# A nanobody on the helical face of a carboxymuconolactone decarboxylase-like protein

The surface covered here is mostly helical, with small apolar side chains lying between charged ones and a short loop at either edge. It belongs to a carboxymuconolactone decarboxylase-like domain-containing protein from Alphaproteobacteria; the sequence shown may be one domain of it. The binder is a nanobody, and numbering runs sequentially along each chain as written.

Target sequence: MSKTASYSDDAYTRGKELSEALNPGMEDVLSARYDALVPGLSRTIVDVAYGQFYGRGGVDDKTRLLATVAALTAMGGQTRPQLKVNIASARKSGASREEVCEIIFQMALYGGMPSMINAMNAALEVFEAEEDAL

Starting nanobody: DVQLVESGGGVVQPGGSLRLSCVASGYLSDFLYIGWYRQAPGKEREKVAHILVPGYAFYADSAKGRFTISRDESKNTVYLQMNSLRPEDTAAYYCRAQRLDTSEDYWGQGTLVTVSS

Backbone model:
């Protein structure tokens, strides 16, 4: 099975399918919030980010999402809401709590201890919201 | 700040159905989770169901198989479809949401569900 990216595919259609699986309703939210400010923003994210980048198939969703958690951890600070979204998505894609925490911990080498601790606290919030007693 | 407005409560017979709605004053994507708690007379408030960002549904054991949580992003609304209702489902049902950015919790004022013959 080929994992080669293809710009000859309908990237928007592929992106829409993937974004609805991973982040249901995202395009509508982005459209409502931002399309008046930046025409085409919501469609561009679906087309480019999901259809042309994530949809390449070079890594599975779990691997890509853990890499995203790592990147957002190392960036620190203002990424905390997006970090929580991506931790939840990584968990949905099969990453264990232990795998998420290990990735976050190792980012202390690249983003510093404060960024790592903040990300660990964000992960704890996501885990608490997953509470399996529900 | 966030306002959560519940509706859809009422009186039904055992075995009946109700759909609760919770309209948020902002985008649902701004919340880590949004969902439903309930409190029966003389009992502690308990979780019923919620949606974790970006779209995971979680259910208490008492709700599994009978209740379905869903959302409509365009209306900033979360729904709880309650089927096969039993007298023990009688409670005030509250919408709860926690913000992604501040981690602050918000509660609605509640809507009453009564299941009796």
């Amino acid at each position: 099975m080929s994992k080669t990216a293809s710009y000859s595919d309908d990237a928007y259609t592929r992106g829409k399918e993937l974004s609805e699986a991973l982040n249901p309703g995202m395009e509508d939210v982005l459209s409502a919030r931002y399309d008046a400010l930046v025409p085409g923003l919501s469609r561009t994210i679906v087309d480019v980010a999901y259809g042309q980048f994530y949809g390449r198939g070079g890594v599975d969703d779990k691997t890509r999402l853990l890499a995203t958690v790592a990147a957002l951890t190392a960036m620190g600070g203002q990424t905390r809401p997006q970090l929580k979204v991506n931790i939840a998505s990584a968990r949905k894609s099969g990453a264990s709590r232990e795998e998420v925490c290990e990735i976050i911990f190792q980012m202390a080498l690249y983003g510093g201890m404060p960024s790592m601790i903040n990300a660990m606290n964000a992960a704890l919030e996501v885990f608490e919201a997953e509470e399996d007693a529900l | 700040d966030v306002q959560l407005v519940e509706s859809g409560g009422g009186v039904v017979q055992p075995g009946g159905s109700l759909r609760l709605s919770c309209v948020a004053s902002g985008y649902l994507s701004d919340f880590l989770y949004i969902g439903w708690y309930r409190q029966a007379p003389g009992k502690e408030r308990e979780k019923v169901a919620h949606i974790l960002v970006p779209g995971y549904a979680f259910y208490a054991d008492s709700a599994k198989g009978r209740f379905t949580i869903s959302r409509d992003e365009s209306k900033n609304t979360v729904y709880l479809q309650m089927n096969s209702l039993r007298p023990e489902d009688t409670a005030a049902y509250y919408c709860r949401a926690q913000r992604l950015d501040t981690s602050e919790d918000y509660w609605g004022q509640g809507t009453l569900v009564t299941v009796s013959s």

These effects are all computed: the structures are predicted, the variants are judged on their predicted interfaces, and nothing has been measured.

In the starting model, CDR1 covers one side of the site. Binder Y27 lies against target R33, D30 forms a salt bridge with that same arginine, S29 meets V29, and L32 and Y33 reach A129, with L32 also touching E125. CDR2 crosses the middle: H50 hydrogen-bonds to the backbone of A129, V53 contacts V85, P54 meets N23, Y56 covers A88 and K92, and F58 rests on E130. From CDR3, L100 sits on P81, K84 and V85 while its backbone hydrogen-bonds to K84, and S103 hydrogen-bonds to K84 and E125. Framework residues R71 and E73 add contacts with P24 and V29.

Each step below is compared with the reference, meaning the best design up to that point. The starting nanobody is the first reference.

## F58→R

Binding by the F58→R variant, a CDR2 swap, is predicted to trail that of the reference by a wide margin. In the reference, F58 packs against target E130. With arginine, the model settles on no reliable placement, so no new contact can be read. Opposite charges could in principle attract here, but that evidently does not make up for the lost aromatic ring. The reference is unchanged.

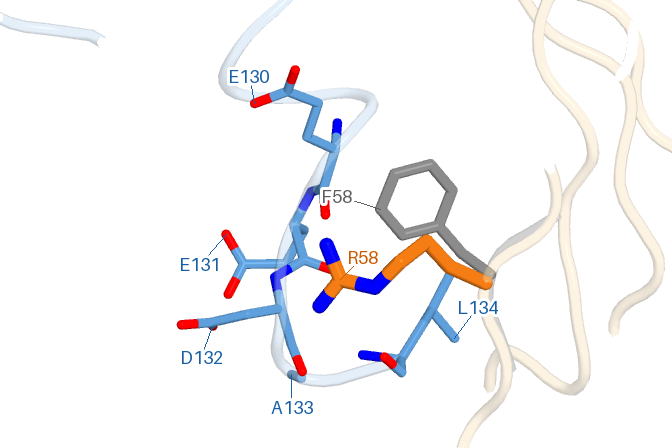
F58→R in orange over the old phenylalanine in gray, laid onto the earlier design's pose, with target residues E130 to L134 in blue. Dashes in these pictures mark polar contacts in a single prediction; some don't hold up in repeat predictions, and the text doesn't count them.

## L100→E

The CDR3 swap L100→E gives a large predicted loss of affinity. L100 rests on target P81, K84 and V85, and its backbone hydrogen-bonds to K84. The glutamate variant has no dependable pose. A charged side chain probably suits the apolar P81 and V85 poorly, even with a lysine beside them. The starting design remains the reference.

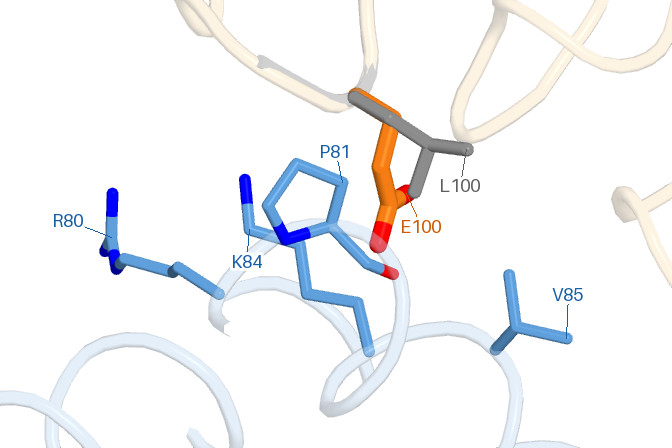
L100→E, laid onto the earlier design's pose, beside target residues R80, P81, K84 and V85.

## L32→K

For L32→K in CDR1, the predicted consequence for complex formation with the target is a large loss. L32 packs on target E125 and A129. Once lysine replaces it, the predicted complex is too uncertain to interpret. The likely problem is a charged group where an apolar one met A129; the nearby E125 does not rescue it. The swap is not kept.

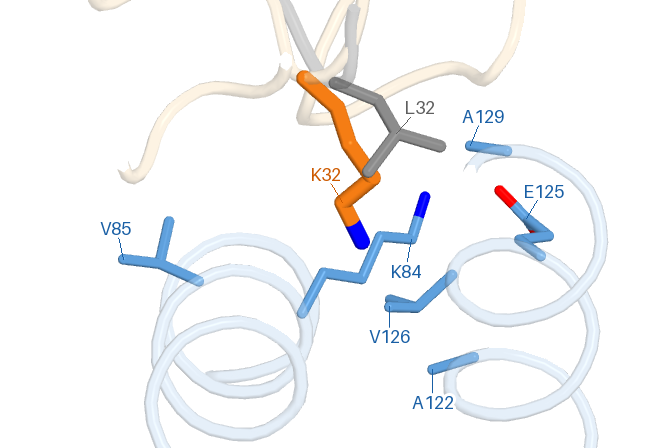
L32→K, laid onto the earlier design's pose, among target residues K84, V85, A122, E125, V126 and A129.

## L52→V

Binding by the L52→V variant, changed in CDR2, is predicted to fall far behind that of the reference. L52 makes only light contact with target A88, V126, A129 and E130, and the valine version yields no pose worth trusting. Valine is also apolar but shorter, so lost reach is a possible reason, though such slight contacts hardly explain so large a drop. L52 stays.

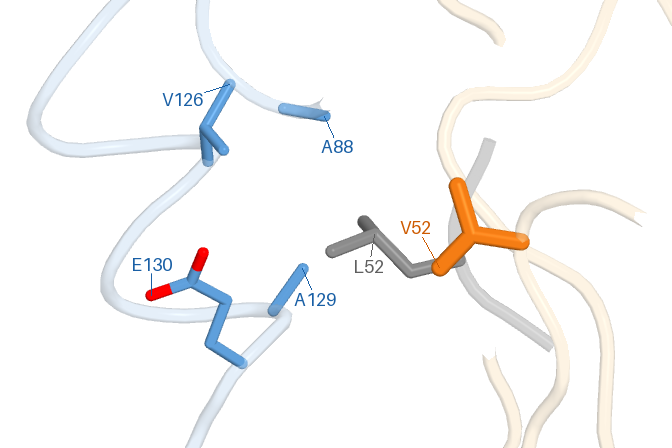
L52→V, laid onto the earlier design's pose, near target residues A88, V126, A129 and E130.

## L100→Q

L100→Q returns to the CDR3 leucine, and the predicted affinity change is a large loss. The contacts at stake are again those with target P81, K84 and V85, plus the backbone hydrogen bond to K84. None can be confirmed in the glutamine model. Glutamine is uncharged, so the earlier failure with glutamate need not be about charge alone; polarity at an apolar contact fits both. The reference does not move.

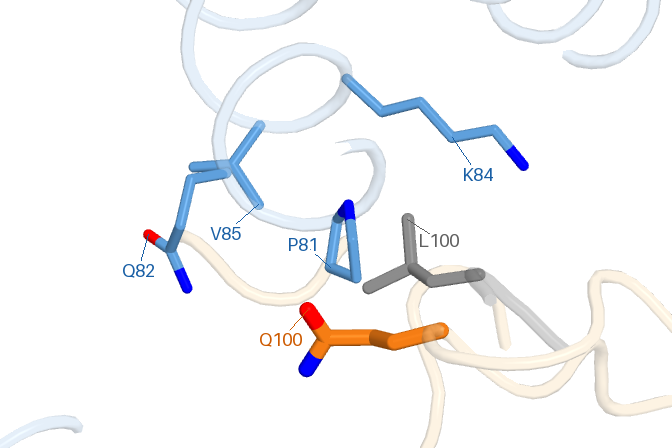
L100→Q with target residues P81, Q82, K84 and V85.

## Y27→S, Y56→H and F58→Q

This step combines one CDR1 swap, Y27→S, with two in CDR2, Y56→H and F58→Q. The predicted consequence for complex formation with the target is a large loss. In the reference, Y27 packs on target R33, Y56 on A88 and K92, and F58 on E130. No confident arrangement replaces them. Two of the three swaps remove an aromatic ring and the third shrinks one, which may weaken the packing, but the step cannot say which matters most. All three are dropped.

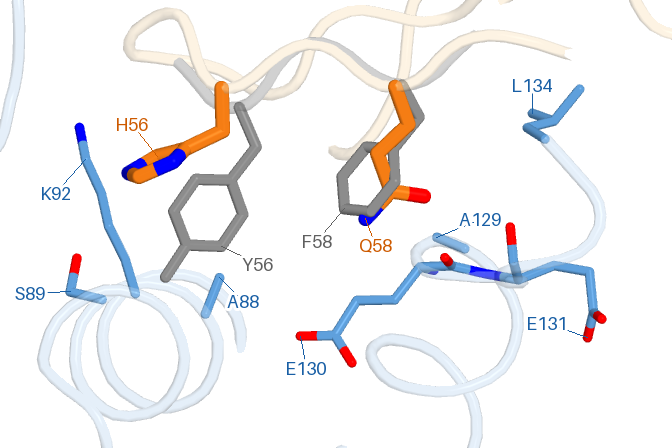
Y56→H and F58→Q, laid onto the earlier design's pose, with target residues A88, S89, K92, A129, E130, E131 and L134.

## R96→K

Binding by the R96→K variant, a swap in CDR3, is predicted to surpass that of the reference. Neither arginine nor lysine holds a steady contact with the target, and both are positively charged. The differences lie elsewhere: binder Y27 now also packs on target V29 and A32, and L52 on A129, while E73 lets go of V29. Why so conservative a swap would cause this is not clear from the contacts. K96 is carried forward, and this variant becomes the reference.

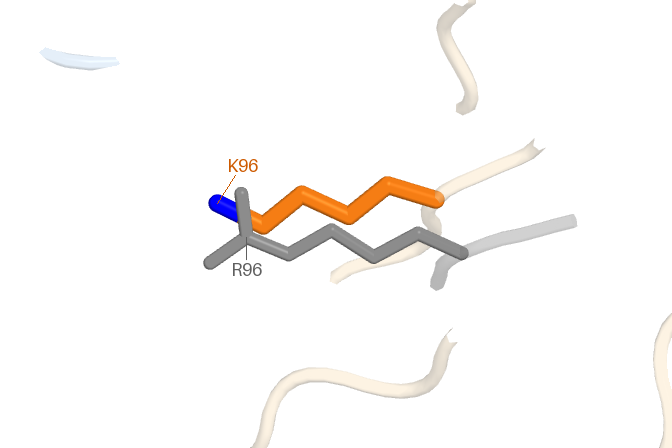
R96→K, old side chain in gray and new in orange, with no target residue close enough to be drawn.

## Y56→W

Y56→W in CDR2 leaves predicted affinity at parity with the reference. Y56 packs on target R91 and K92; W56 keeps both and adds E130, as its larger aromatic surface would allow. Binder P54 also gains L22 and L100 contacts P81, but L32 loses E125. Gains and losses may roughly cancel. The swap is not adopted, and Y56 stays in the reference.

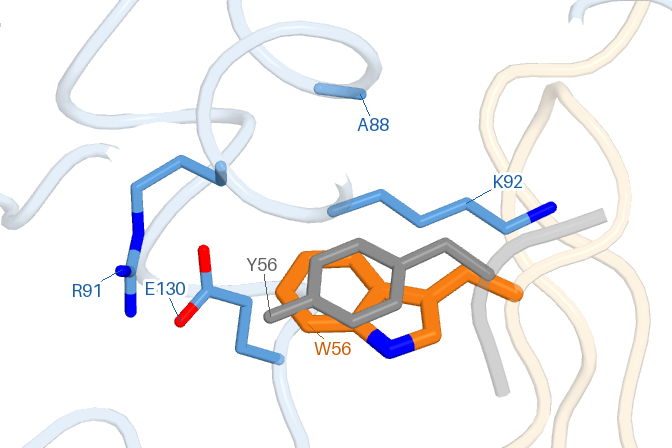
Y56→W with target residues A88, R91, K92 and E130.

## F58→Y, Y59→L and D101→P

Here two CDR2 swaps, F58→Y and Y59→L, join one in CDR3, D101→P. Together they are predicted to bring a large loss in complex formation with the target. Only F58 has a firm contact in the reference, with target E130; D101 brushes P81, and Y59 has no steady contact. The model offers no credible pose for the triple variant. Proline could stiffen the CDR3 loop, but nothing here separates its effect from the others. The reference keeps all three original residues.

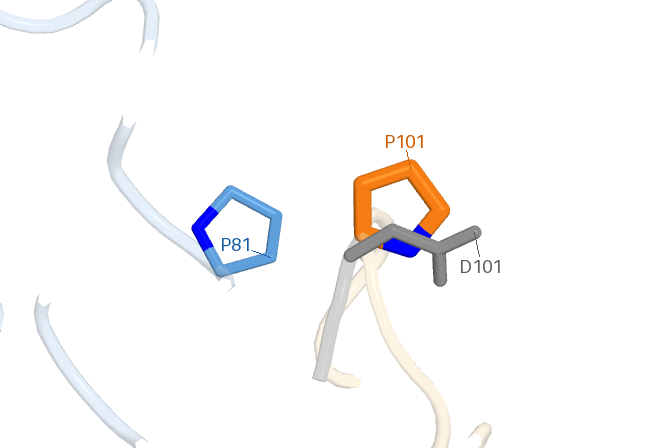
D101→P, laid onto the earlier design's pose, with target residue P81.

## L32→N

Binding by the L32→N variant is predicted to trail that of the reference by a wide margin. This CDR1 leucine packs on target E125, V126 and A129. With asparagine, the interface can no longer be placed with confidence. Asparagine is polar but uncharged, so the result extends the one with lysine: the spot seems to need an apolar side chain. L32 remains.

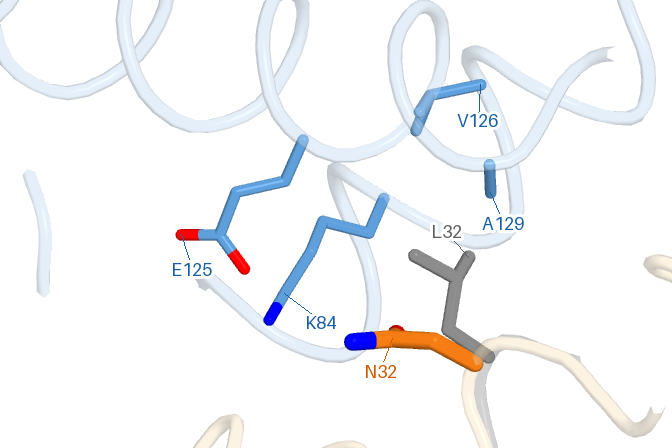
L32→N, laid onto the earlier design's pose, with target residues K84, E125, V126 and A129.

## F58→N

The CDR2 swap F58→N gives a predicted loss of affinity, plain but not among the largest. This time the pose is readable: F58 had packed on target E130, and N58 has no steady contact. Binder S29 and E73 gain V29 and L100 gains P81, but Y27 loses V29, L52 loses A129, and P54 loses a backbone hydrogen bond to K92. A small polar side chain probably cannot replace the phenylalanine's packing. F58 is retained.

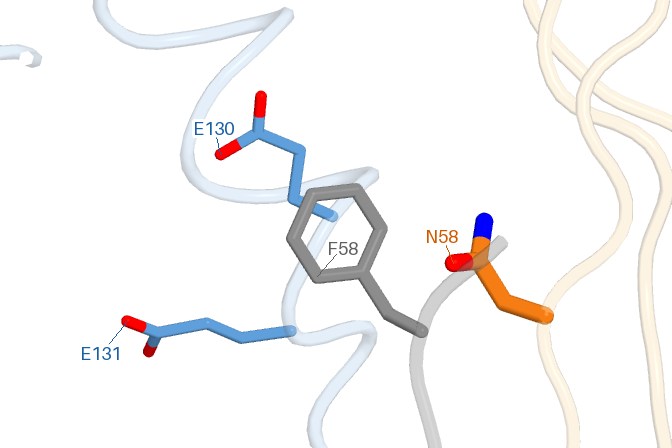
F58→N with target residues E130 and E131.

## P54→V

For P54→V in CDR2, the predicted consequence for complex formation with the target is a gain. P54 packs on target A88 and S89, and its backbone hydrogen-bonds to K92. V54 keeps A88 and the hydrogen bond but loses steady packing on S89. Both residues are apolar, and the listed contacts do not explain the improvement. V54 joins K96 in the new reference.

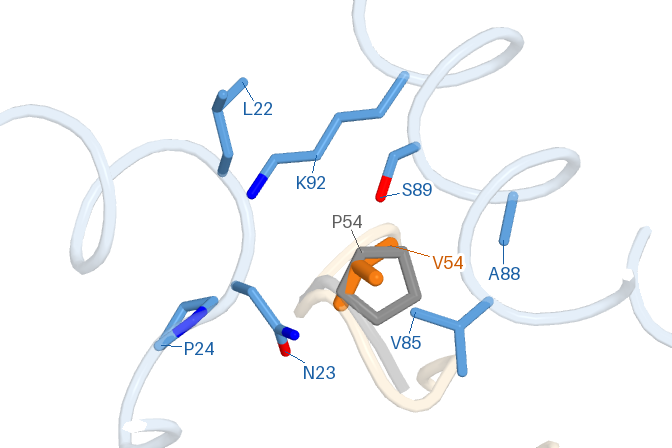
P54→V with target residues L22, N23, P24, V85, A88, S89 and K92.

## L100→F

Binding by the L100→F variant, again in CDR3, is predicted to fall far short of that of the reference. Yet F100 keeps every contact of the leucine: target P81, K84 and V85, and the backbone hydrogen bond to K84. Elsewhere, binder K47 gains D132 and V53 loses V85. The aromatic ring may fit this spot less well than leucine, but the contacts alone do not account for the size of the drop. L100 stays.

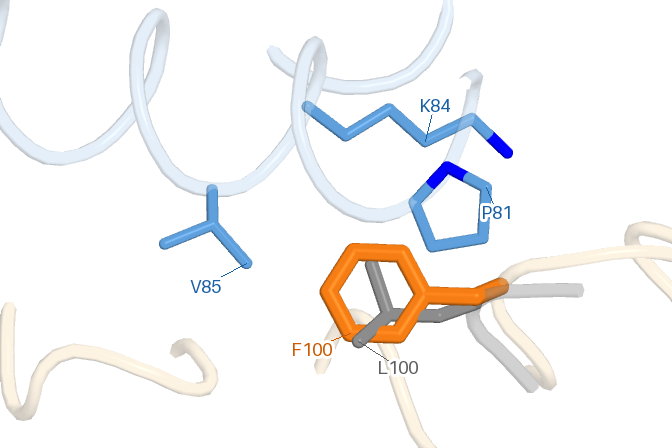
L100→F with target residues P81, K84 and V85.

## Y27→K, D30→N and H50→S

Two CDR1 swaps, Y27→K and D30→N, come with H50→S in CDR2, and together they bring a predicted loss of affinity. Y27 had packed on target R33 and D30 had formed a salt bridge with it; neither replacement holds a steady contact. S50 keeps the hydrogen bond to the backbone of A129 but not the packing. Binder K47 gains a hydrogen bond to that backbone and V54 gains K92, while V53 loses V85. Placing a lysine near R33 while removing the aspartate's charge is plausibly unfavorable, but the three effects cannot be separated. None is carried forward.

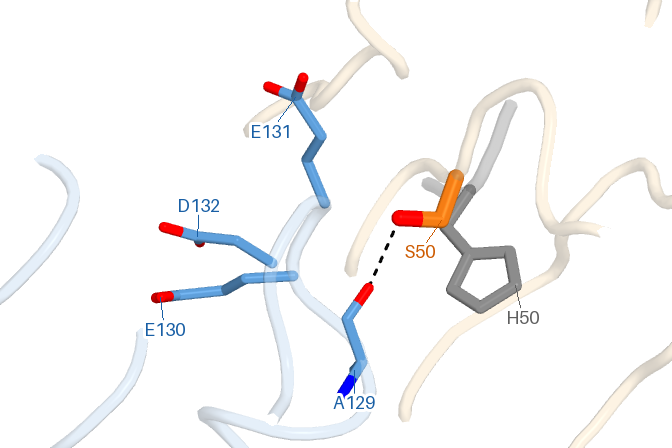
H50→S with target residues A129, E130, E131 and D132.

## V54→L

V54→L in CDR2 is predicted to have a plain loss as its consequence for complex formation with the target. V54 packs on target A88 and has a backbone hydrogen bond to K92. L54 touches more residues, N23, A88 and S89, but the hydrogen bond is gone, and Y56 no longer packs on R91. The larger side chain may disturb the loop enough to cost that bond. V54 is kept.

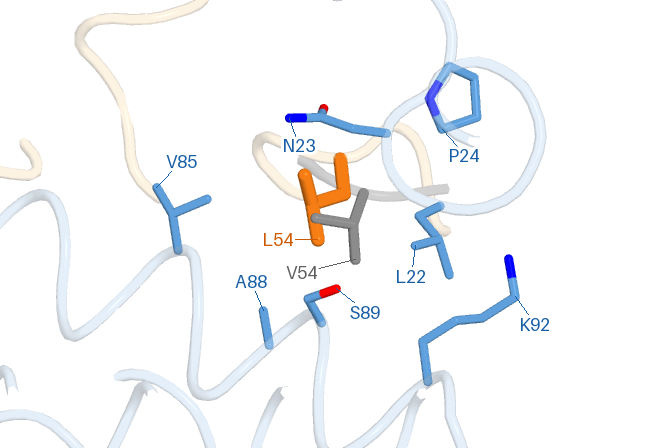
V54→L with target residues L22, N23, P24, V85, A88, S89 and K92.

## S29→F, G55→N and Y56→W

This step changes S29→F in CDR1 together with G55→N and Y56→W in CDR2. Binding by the triple variant is predicted to surpass that of the reference. S29 had only grazed target V29, whereas F29 packs on N23, G25, M26 and V29. G55 had touched K92 lightly; N55 packs on P24. W56 keeps R91 and K92 and adds E130, though the tyrosine's hydrogen bond to the backbone of R91 is lost. Larger side chains filling more of the surface would fit the gain. W56 alone gave parity in an earlier background, so it is not an obvious sole cause, but the shares of F29 and N55 remain unknown. All three enter the reference.

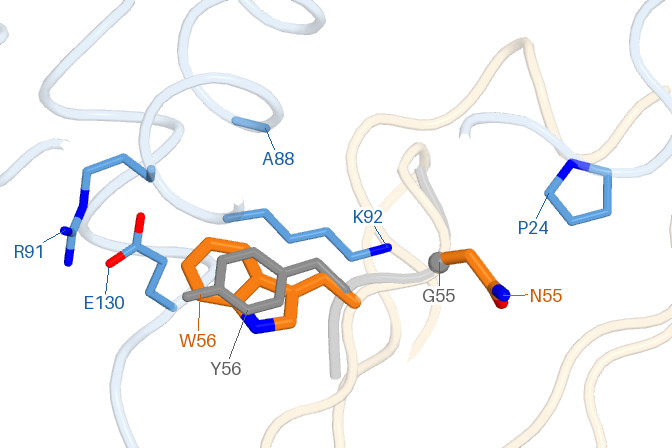
Y56→W and G55→N with target residues P24, A88, R91, K92 and E130.

## D30→Y

The CDR1 swap D30→Y gives a predicted loss of affinity. D30 holds a salt bridge with target R33; Y30 only skims V29 and R33. Binder E73 gains P24, but Y27 loses R33 and F29 loses G25. The missing negative charge opposite an arginine is the likeliest reason. D30 stays, and the reference is unchanged.

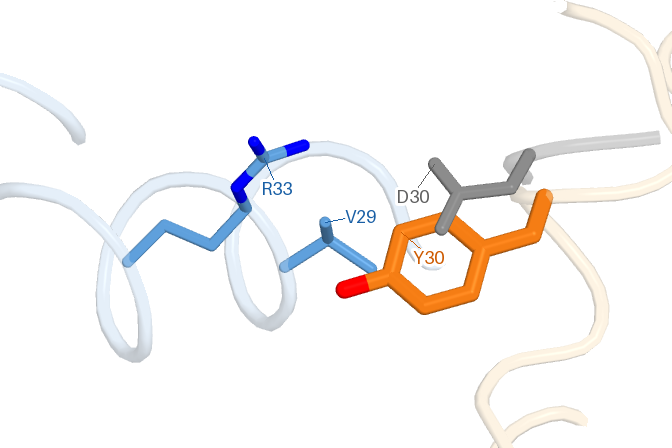
D30→Y with target residues V29 and R33.

## The final design

The overall best is therefore the variant carrying S29→F, P54→V, G55→N, Y56→W and R96→K, predicted to bind far better than the starting nanobody, with a confidently modelled interface.

Final nanobody: DVQLVESGGGVVQPGGSLRLSCVASGYLFDFLYIGWYRQAPGKEREKVAHILVVNWAFYADSAKGRFTISRDESKNTVYLQMNSLRPEDTAAYYCKAQRLDTSEDYWGQGTLVTVSS

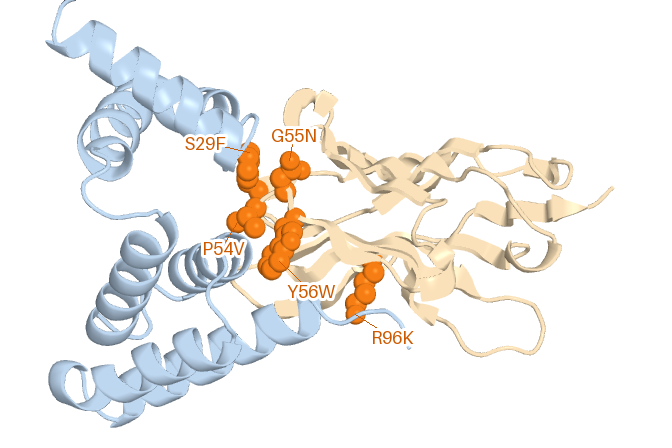
The whole final complex, target in pale blue and binder in pale orange, with the side chains that differ from the start as orange spheres.

## What this target asks of a binder

The predictions favor an apolar core with charge placed at chosen points. At binder position 32, leucine serves E125, V126 and A129, and both polar replacements fail badly. At position 100, leucine suits P81, K84 and V85; glutamate, glutamine and even phenylalanine do far worse, so neither polarity nor simple bulk is favored. Leucine at 52 is also preferred to valine, for reasons the contacts leave open.

Position 58 favors phenylalanine against E130. Arginine and asparagine alone both lose, and tyrosine and glutamine appear only in losing combinations, so their own effects are uncertain. Position 30 favors aspartate, whose salt bridge with R33 tyrosine cannot replace; the loss with asparagine came alongside other swaps.

At position 54, valine is favored over both proline and leucine, and keeping the backbone hydrogen bond to K92 looks worthwhile. Aromatic side chains at 29 and 56, with asparagine at 55, work well as a set over N23 to V29 and R91, K92 and E130, but their separate contributions are unresolved. Lysine at 96 helps in the predictions without touching the target, a reminder that a contact list does not capture everything.

What to avoid, then, is polar or charged side chains at the leucine positions, loss of the aromatic ring at 58, and loss of the negative charge facing R33.